# Shaping a nanobody against a BppU domain protein

The starting design is a nanobody modelled against two strands of a BppU N-terminal domain-containing protein from Betaproteobacteria.

Target: MTTKAAAIIVSSQSNAANGTTRGTIDLRSADYGAHISMTITNGSTGPTDQCEGRVLVAYNDGATPAAAGAGADWKTIFVFSGGVDANAVTEMPFNVDAAIQHLEVEFTGNTGQAVTVEAVMTTLSA

Starting binder: DVQLVESGGGLVQPGGSLRLSCAASESLSRIPGMAWYRQGPGEQRELVAVITLLDYTWYADSVKGRFTISRDNAKNMVYLLMSNLRPEDTAVYYCNRPNREPWGQGTQVTVSS

Co-folded model of the target and the binder:
């Protein structure tokens, strides 16, 4: 039996200027991979420096590793930019396969203004 | 800074195929993600396809099943194989790191009988 599940990696929330927002998710039970959708939404005043969204993966088969900044062996596989335009909405989807054990989404880099960030996924399991 | 040069565009009949190429000035093994965008006459630039460092992909619904993004790290090339082309695929096609300025000159694809 195949089961679809929705999961939140980063709930829709503000990433403060000079801040970093991370979400980590365990994919060890996602037998058929996942679809990821990431969003950066600029406010009515765009940031001075843009926010970047980053996708990192880890292949260790133990418990969920600490966040990427805490010494876990994470590999960045994707980066996208949110731009500086007021009210811009940047959406970035892609799919990953079942080989990935852990995934992290990181939003960082915006200065001058906060931006709204979100990352969600749909997994498919046996 | 990575320099990206698009090529392979041209005039093609409906139902035809083209392969677009994107030459990178740095090793693709160190570039975390590449994308193809297109911009038709009077339109905004739209995302067409994405490929990650690990070859995970995504395609816009308008091209799914007809276009294939790929990359060859040995040649520092990203490709967009376009099949079953339609007049609405007429556009300037750009390769880039996802949504990152600046944009290149692109390569024109024209689908016309």
């Amino acid at each position: 039996m195949t089961t679809k599940a929705a999961a939140i990696i980063v709930s829709s929330q503000s990433n403060a200027a000079n801040g970093t927002t991370r979400g980590t998710i365990d994919l060890r039970s996602a037998d058929y991979g996942a679809h990821i959708s990431m969003t950066i939404t600029n406010g009515s005043t765009g940031p001075t420096d843009q926010c970047e969204g980053r996708v990192l993966v880890a292949y260790n088969d133990g418990a969920t590793p600490a966040a990427a900044g805490a010494g876990a062996d994470w590999k960045t596989i994707f980066v996208f930019s949110g731009g500086v335009d007021a009210n811009a909405v940047t959406e970035m989807p892609f799919n990953v396969d079942a080989a990935i054990q852990h995934l992290e989404v990181e939003f960082t880099g915006n200065t001058g203004q906060a931006v709204t960030v979100e990352a969600v996924m749909t997994t498919l399991s046996a | 800074d990575v320099q990206l040069v698009e090529s392979g565009g041209g005039l093609v009949q409906p139902g035809g195929s083209l392969r677009l190429s994107c030459a990178a000035s740095e090793s693709l093994s160190r570039i975390p993600g590449m994308a193809w965008y297109r911009q038709g006459p009077g339109e905004q630039r739209e995302l067409v396809a994405v490929i990650t460092l690990l070859d995970y992909t995504w395609y816009a619904d308008s091209v799914k099943g007809r276009f294939t993004i790929s990359r060859d790290n040995a040649k520092n090339m990203v490709y967009l194989l376009m099949s079953n082309l339609r007049p609405e695929d007429t556009a300037v096609y750009y390769c880039n790191r996802p949504n990152r300025e600046p944009w290149g000159q692109g390569t024109q694809v024209t689908v016309s009988s």

Numbering is sequential along each chain, not by an antibody scheme. Binder Pro32, Leu53 and Pro98 make backbone hydrogen bonds with target Val79, Ile77 and Ser81, respectively, while binder Thr57 pairs with target Asn95 on the other strand. Nearby binder side chains cover target Ile77, Phe78 and Phe94.

Every structure here, and every gain, loss or tie, is computed rather than measured. Each step is compared with the reference, the best design so far.

## Step 1: R100Q

Binder Arg100, in CDR3, forms a salt bridge with target Glu52. Would R100Q bind more weakly than the starting design, or more strongly?

Prediction: More strongly, most likely.

Gln100 gives up the salt bridge and hydrogen-bonds to target Ser81, suggesting that a positive charge is dispensable here. R100Q joins the reference.

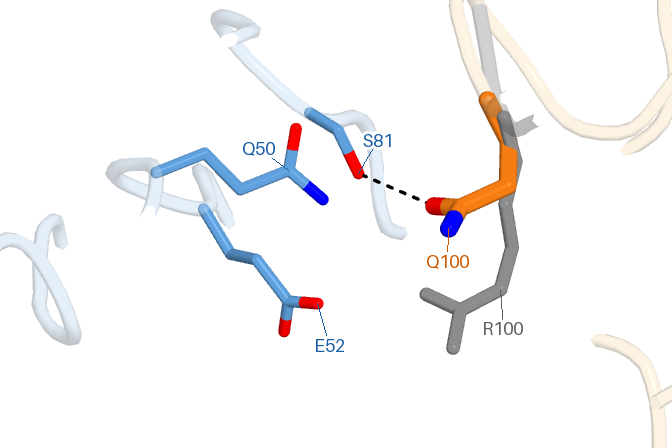
R100Q with target Gln50, Glu52 and Ser81; the old side chain is gray, the new one orange and the target's residues blue. These views use one predicted model apiece and draw its polar contacts as dashes; the description keeps to bonds found in a majority of the models.

## Step 2: G33L/L53I

Binder Gly33, in CDR1, grazes target Ile77 and Phe78. Binder Leu53, in CDR2, rests against target Lys75 and Ile77. In which direction does G33L/L53I push binding?

Prediction: Sharply downward.

No reliable pose emerges, and neither substitution is kept. Leucine may crowd position 33, or isoleucine's branch may disturb the backbone pairing at 53.

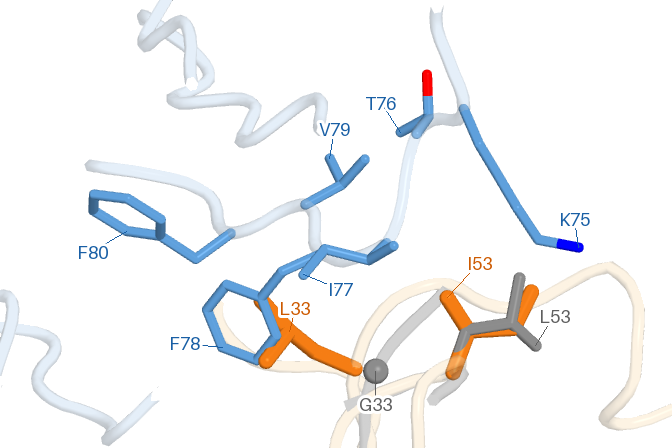
G33L/L53I with target Lys75, Ile77 and Phe78.

## Step 3: I51L/Y56F

In CDR2, binder Ile51 only brushes target Phe78. Binder Tyr56 lies against target Ile77, Asn95, Val96, Asp97 and Ile100, hydrogen-bonding to Asp97. Is binding preserved in I51L/Y56F?

Prediction: Preserved and improved.

Leu51 remains peripheral. Phe56 loses the hydrogen bond but keeps the packing and adds target Phe94. Binder Pro32 leaves target Thr76 and regains a backbone bond to Val79 that the previous model lacks. The largely hydrophobic patch may suit a ring without a hydroxyl, though the credit cannot be divided. Both substitutions enter the reference.

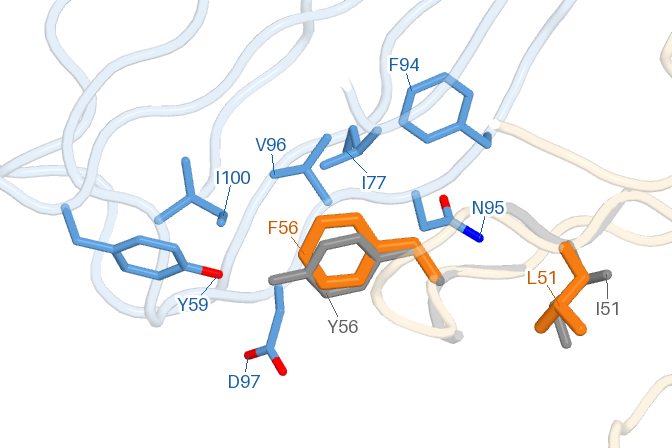
I51L/Y56F with target Ile77, Phe94, Asp97 and Ile100.

## Step 4: G33T

Binder Gly33, in faint contact with target Ile77 and Phe78, now changes alone. How, does G33T alter binding?

Prediction: It erodes binding severely.

The model finds no convincing placement, so glycine stays. There may be no room for a side chain, or the loop may need glycine's backbone freedom.

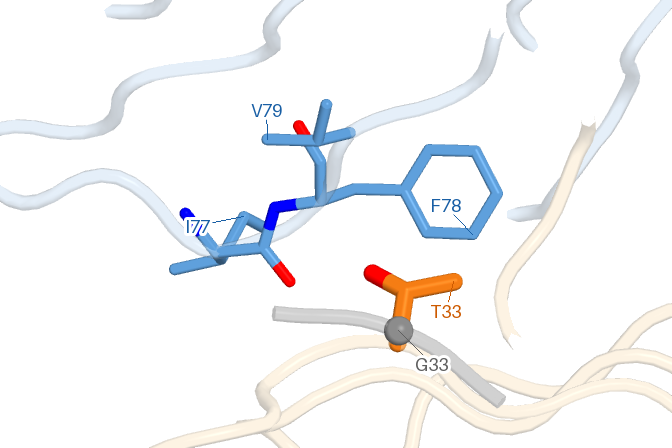
G33T with target Ile77, Phe78 and Val79.

## Step 5: T52I

Binder Thr52, in CDR2, sits against target Phe78 and Phe94. After T52I, how well does the nanobody bind?

Prediction: Probably far less well than before.

The pose becomes uncertain, and threonine is retained. Aromatic neighbours might seem to invite isoleucine, but its extra bulk may not fit, or threonine's hydroxyl may support the loop.

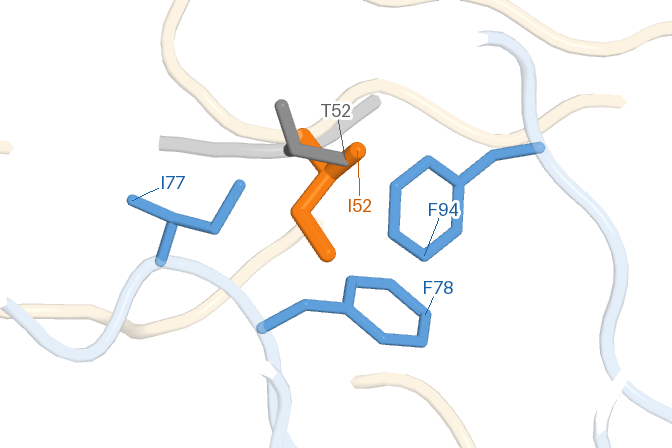
T52I with target Ile77, Phe78 and Phe94.

## Step 6: G33W/V50W

Binder Val50, in CDR2, touches target Phe78 and Phe94, while binder Gly33 skims Ile77 and Phe78. Does G33W/V50W weaken or strengthen the association?

Prediction: It weakens it greatly.

With no dependable complex, the pair is dropped. Two tryptophans probably overfill the space around target Phe78, although either might be enough.

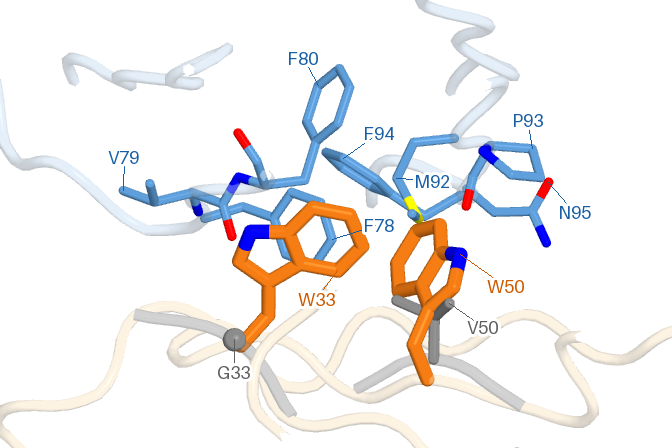
G33W/V50W with target Phe78, Met92 and Phe94.

## Step 7: F56H/N99F

Binder Phe56 covers target Ile77, Phe94 through Asp97, and Ile100. Binder Asn99, in CDR3, hydrogen-bonds to the backbone of target Ser81 and touches Thr90. Would F56H/N99F bind more weakly than the reference, or more strongly?

Prediction: Much more weakly, most likely.

No credible pose results, and the reference stands. Histidine brings polarity to a hydrophobic patch and phenylalanine cannot make asparagine's side-chain hydrogen bond, so either could be responsible.

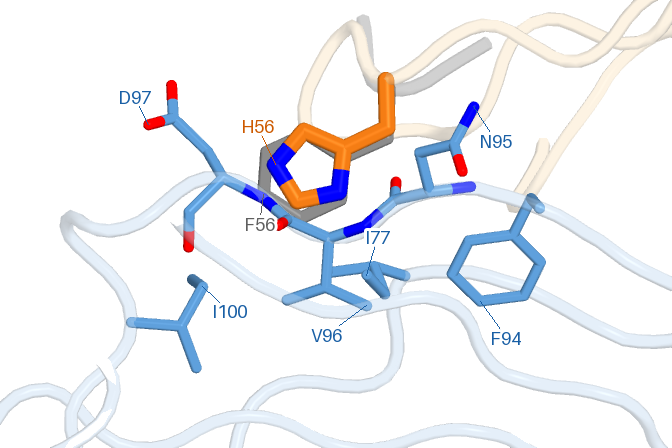
F56H with target Ile77, Phe94 and Ile100.

## Step 8: F56H/N99Q

Histidine again replaces binder Phe56 beside target Ile77 and Phe94, while glutamine replaces binder Asn99 beside target Ser81. Which way does F56H/N99Q move binding?

Prediction: Steeply downward.

The placement is again unreliable, and both are discarded. Keeping an amide at 99 is no rescue, which casts suspicion on His56, though glutamine may also be too long.

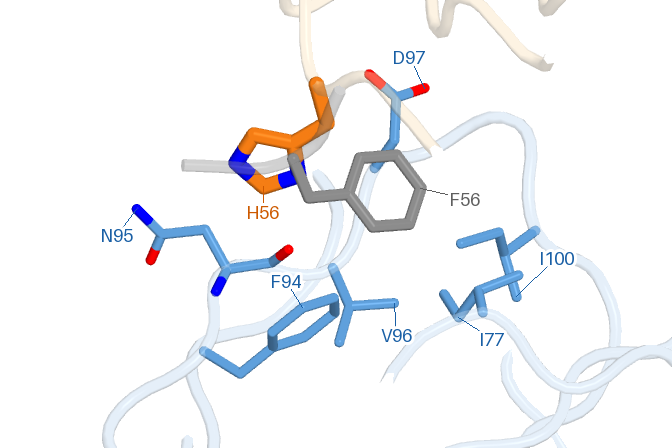
F56H with target Ile77, Val96 and Asp97.

## Step 9: G33Y/W58M

Binder Trp58, in CDR2, leans on target Pro93 and Phe94, and binder Gly33 lies at the edge of Ile77 and Phe78. Is binding preserved in G33Y/W58M?

Prediction: No, it is greatly reduced.

The variant has no trustworthy pose and is set aside. Losing Gly33 could account for this, so the effect of methionine at 58 remains unknown.

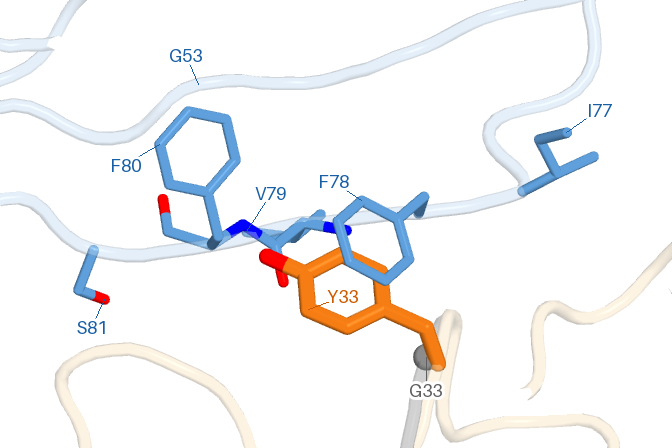
G33Y with target Ile77, Phe78 and Val79.

## Step 10: L53Q

Binder Leu53 meets target Ile77 through both packing and a backbone hydrogen bond. What does L53Q do to binding?

Prediction: It erodes binding badly.

No well-defined complex forms in the model, so leucine remains. Glutamine could make the same backbone bond, suggesting that the hydrophobic side chain matters too.

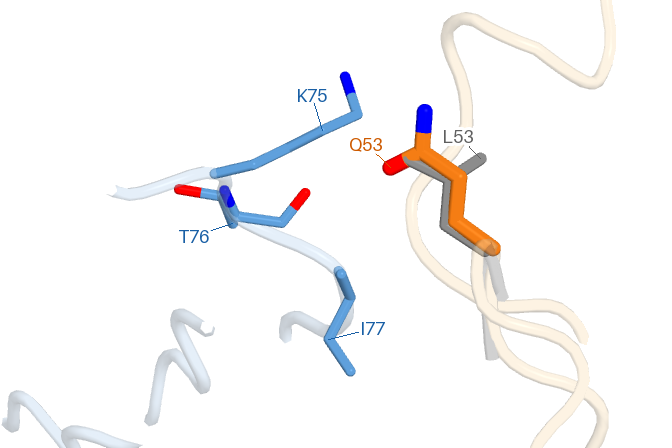
L53Q with target Lys75, Thr76 and Ile77.

## Step 11: L53F/T57S

Binder Leu53 pairs with and rests on target Ile77, while binder Thr57, also in CDR2, bonds through its backbone to target Asn95. After L53F/T57S, how well does the nanobody bind?

Prediction: Probably much less well than before.

Yet Phe53 and Ser57 keep these interactions, and binder Pro32 adds packing on target Thr76 and Ile77. The contacts do not explain the decline. Neither substitution is carried forward.

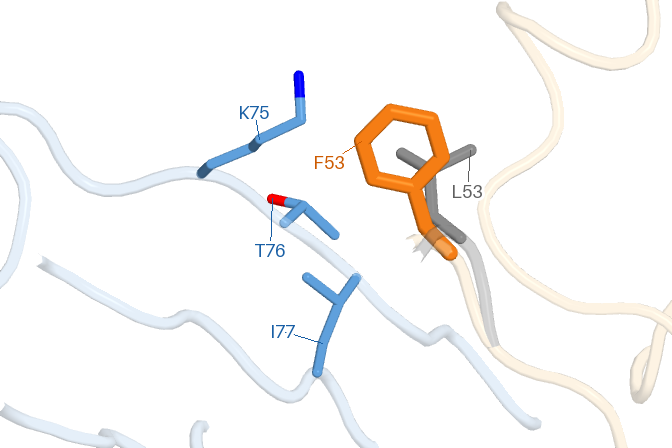
L53F with target Lys75, Thr76 and Ile77.

## Step 12: G33F/V50Y

Binder Gly33 and Val50 both border target Phe78, with Val50 also reaching Phe94. Does G33F/V50Y weaken or strengthen the association?

Prediction: It weakens it drastically.

The model cannot settle on a pose, and the reference is unchanged. Crowding is plausible, but since Gly33 changes too, tyrosine at 50 cannot be judged separately.

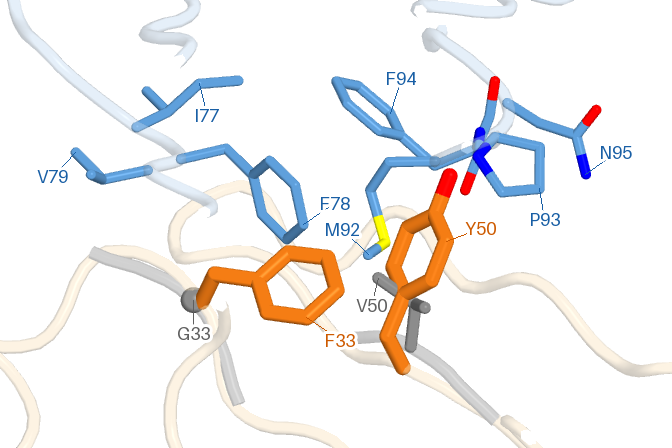
G33F/V50Y with target Ile77, Phe78 and Phe94.

## Step 13: P32L/F56Y

Binder Pro32, in CDR1, contacts target Phe78 and Val79, with a backbone bond to the latter. Binder Phe56 spans the patch around target Ile77 and Phe94. Would P32L/F56Y bind more weakly than the reference, or more strongly?

Prediction: More weakly, most likely.

Leu32 keeps proline's contacts and adds target Thr76. Tyr56 recovers the hydrogen bond to target Asp97 but loses Phe94. That trade may be unfavorable, consistent with step 3, or the loop may miss proline's rigidity. Neither is adopted.

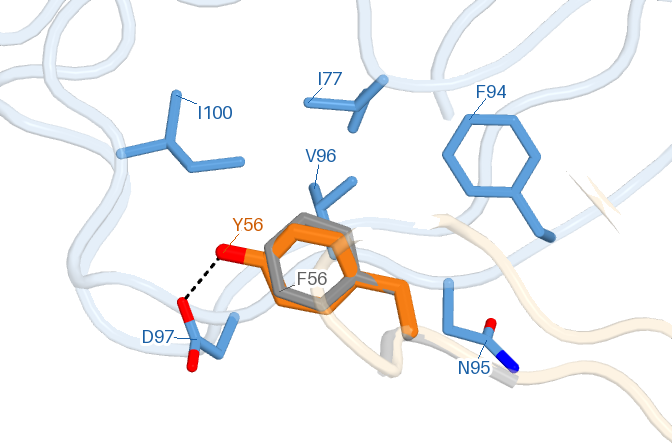
F56Y with target Ile77, Phe94 and Asp97.

## Step 14: W58Y

Binder Trp58 lies across target Pro93 and Phe94. In which direction does W58Y push binding?

Prediction: Nowhere much; it stays about level.

Tyr58 touches the same residues, so a smaller aromatic ring appears sufficient. With no clear gain, the reference keeps tryptophan.

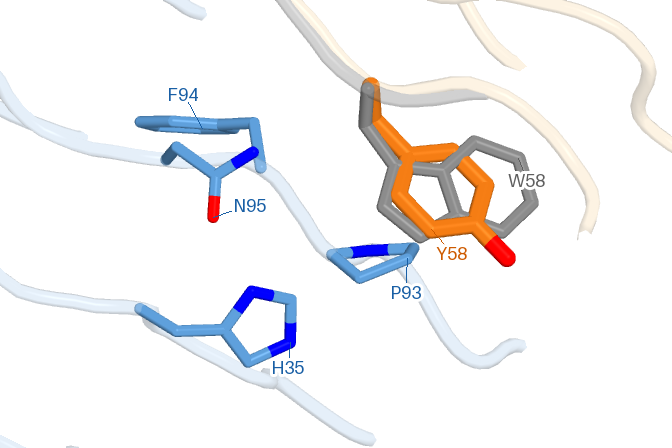
W58Y with target His35, Pro93 and Phe94.

## Step 15: F56A/N99S

Binder Phe56 fills the patch around target Ile77, Phe94 and Ile100, and binder Asn99 reaches target Ser81 and Thr90. Is binding preserved in F56A/N99S?

Prediction: No, it falls a long way.

The pose is no longer reliable, and both are dropped. Alanine removes the ring's packing, and serine may be too short for asparagine's hydrogen bond. Their separate costs are unresolved.

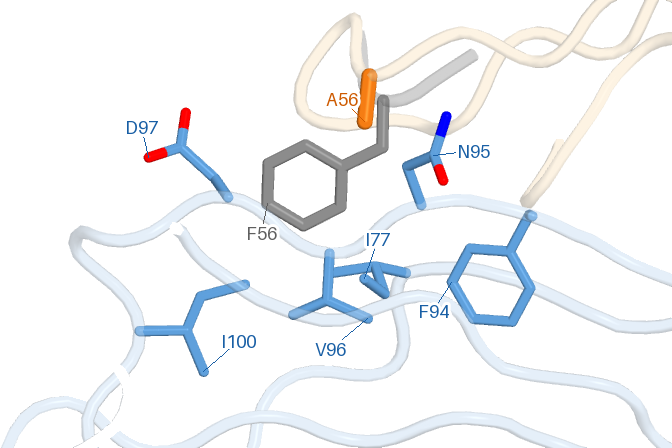
F56A with target Ile77, Phe94 and Ile100.

## Step 16: T57N/Q100Y

Binder Thr57 pairs its backbone with target Asn95, and binder Gln100 hydrogen-bonds to target Gln50 and Ser81 in the current reference. How does T57N/Q100Y change binding?

Prediction: It boosts binding.

Asn57 preserves the backbone bonds. Tyr100 hydrogen-bonds to target Glu52 and packs against it, Val79, Phe80 and Ser81. This broader contact is a plausible source of the gain, though neither substitution is tested alone. Both join the reference.

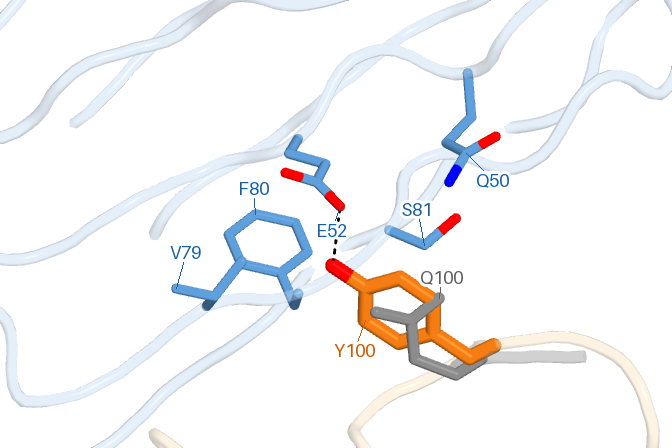
Q100Y with target Glu52, Val79, Phe80 and Ser81.

## The resulting design

The best design overall is I51L/Y56F/T57N/R100Y. It has a confidently modelled interface and is predicted to bind far better than the start.

Final binder: DVQLVESGGGLVQPGGSLRLSCAASESLSRIPGMAWYRQGPGEQRELVAVLTLLDFNWYADSVKGRFTISRDNAKNMVYLLMSNLRPEDTAVYYCNRPNYEPWGQGTQVTVSS

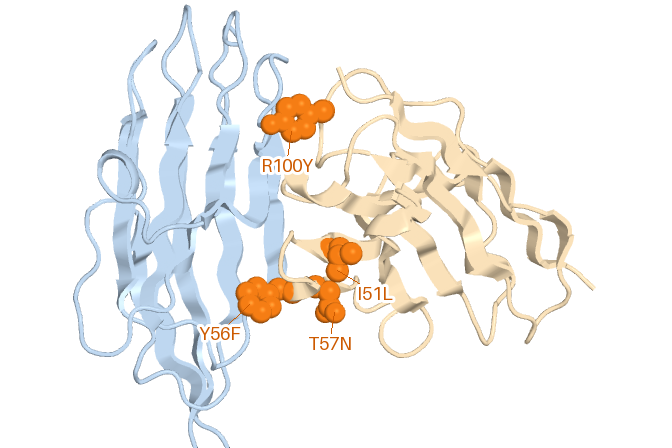
The final complex, with the target pale blue, the binder pale orange and the side chains that differ from the start as orange spheres.

## What this target wants

The predictions favor backbone pairing from binder positions 32, 53, 57 and 98 to target Val79, Ile77, Asn95 and Ser81. Around target Ile77, Phe78 and Phe94, they favor a compact binder surface: Pro32, Gly33, Val50 and Thr52, with hydrophobic Leu53 alongside.

Aromatic rings are favored farther out on the binder: phenylalanine at 56 for the patch by target Ile100, tryptophan or tyrosine at 58 over target Pro93, and tyrosine at 100 to combine packing with a hydrogen bond to target Glu52. Binder Asn99 supplies hydrogen bonds to target Ser81 and Thr90.

The clearest things to avoid, each predicted to be costly alone, are threonine at binder position 33, isoleucine at 52 and glutamine at 53. Large rings at 33 and 50, and replacing the ring at 56 with histidine or alanine while changing Asn99, are also disfavored, though only on evidence from paired substitutions.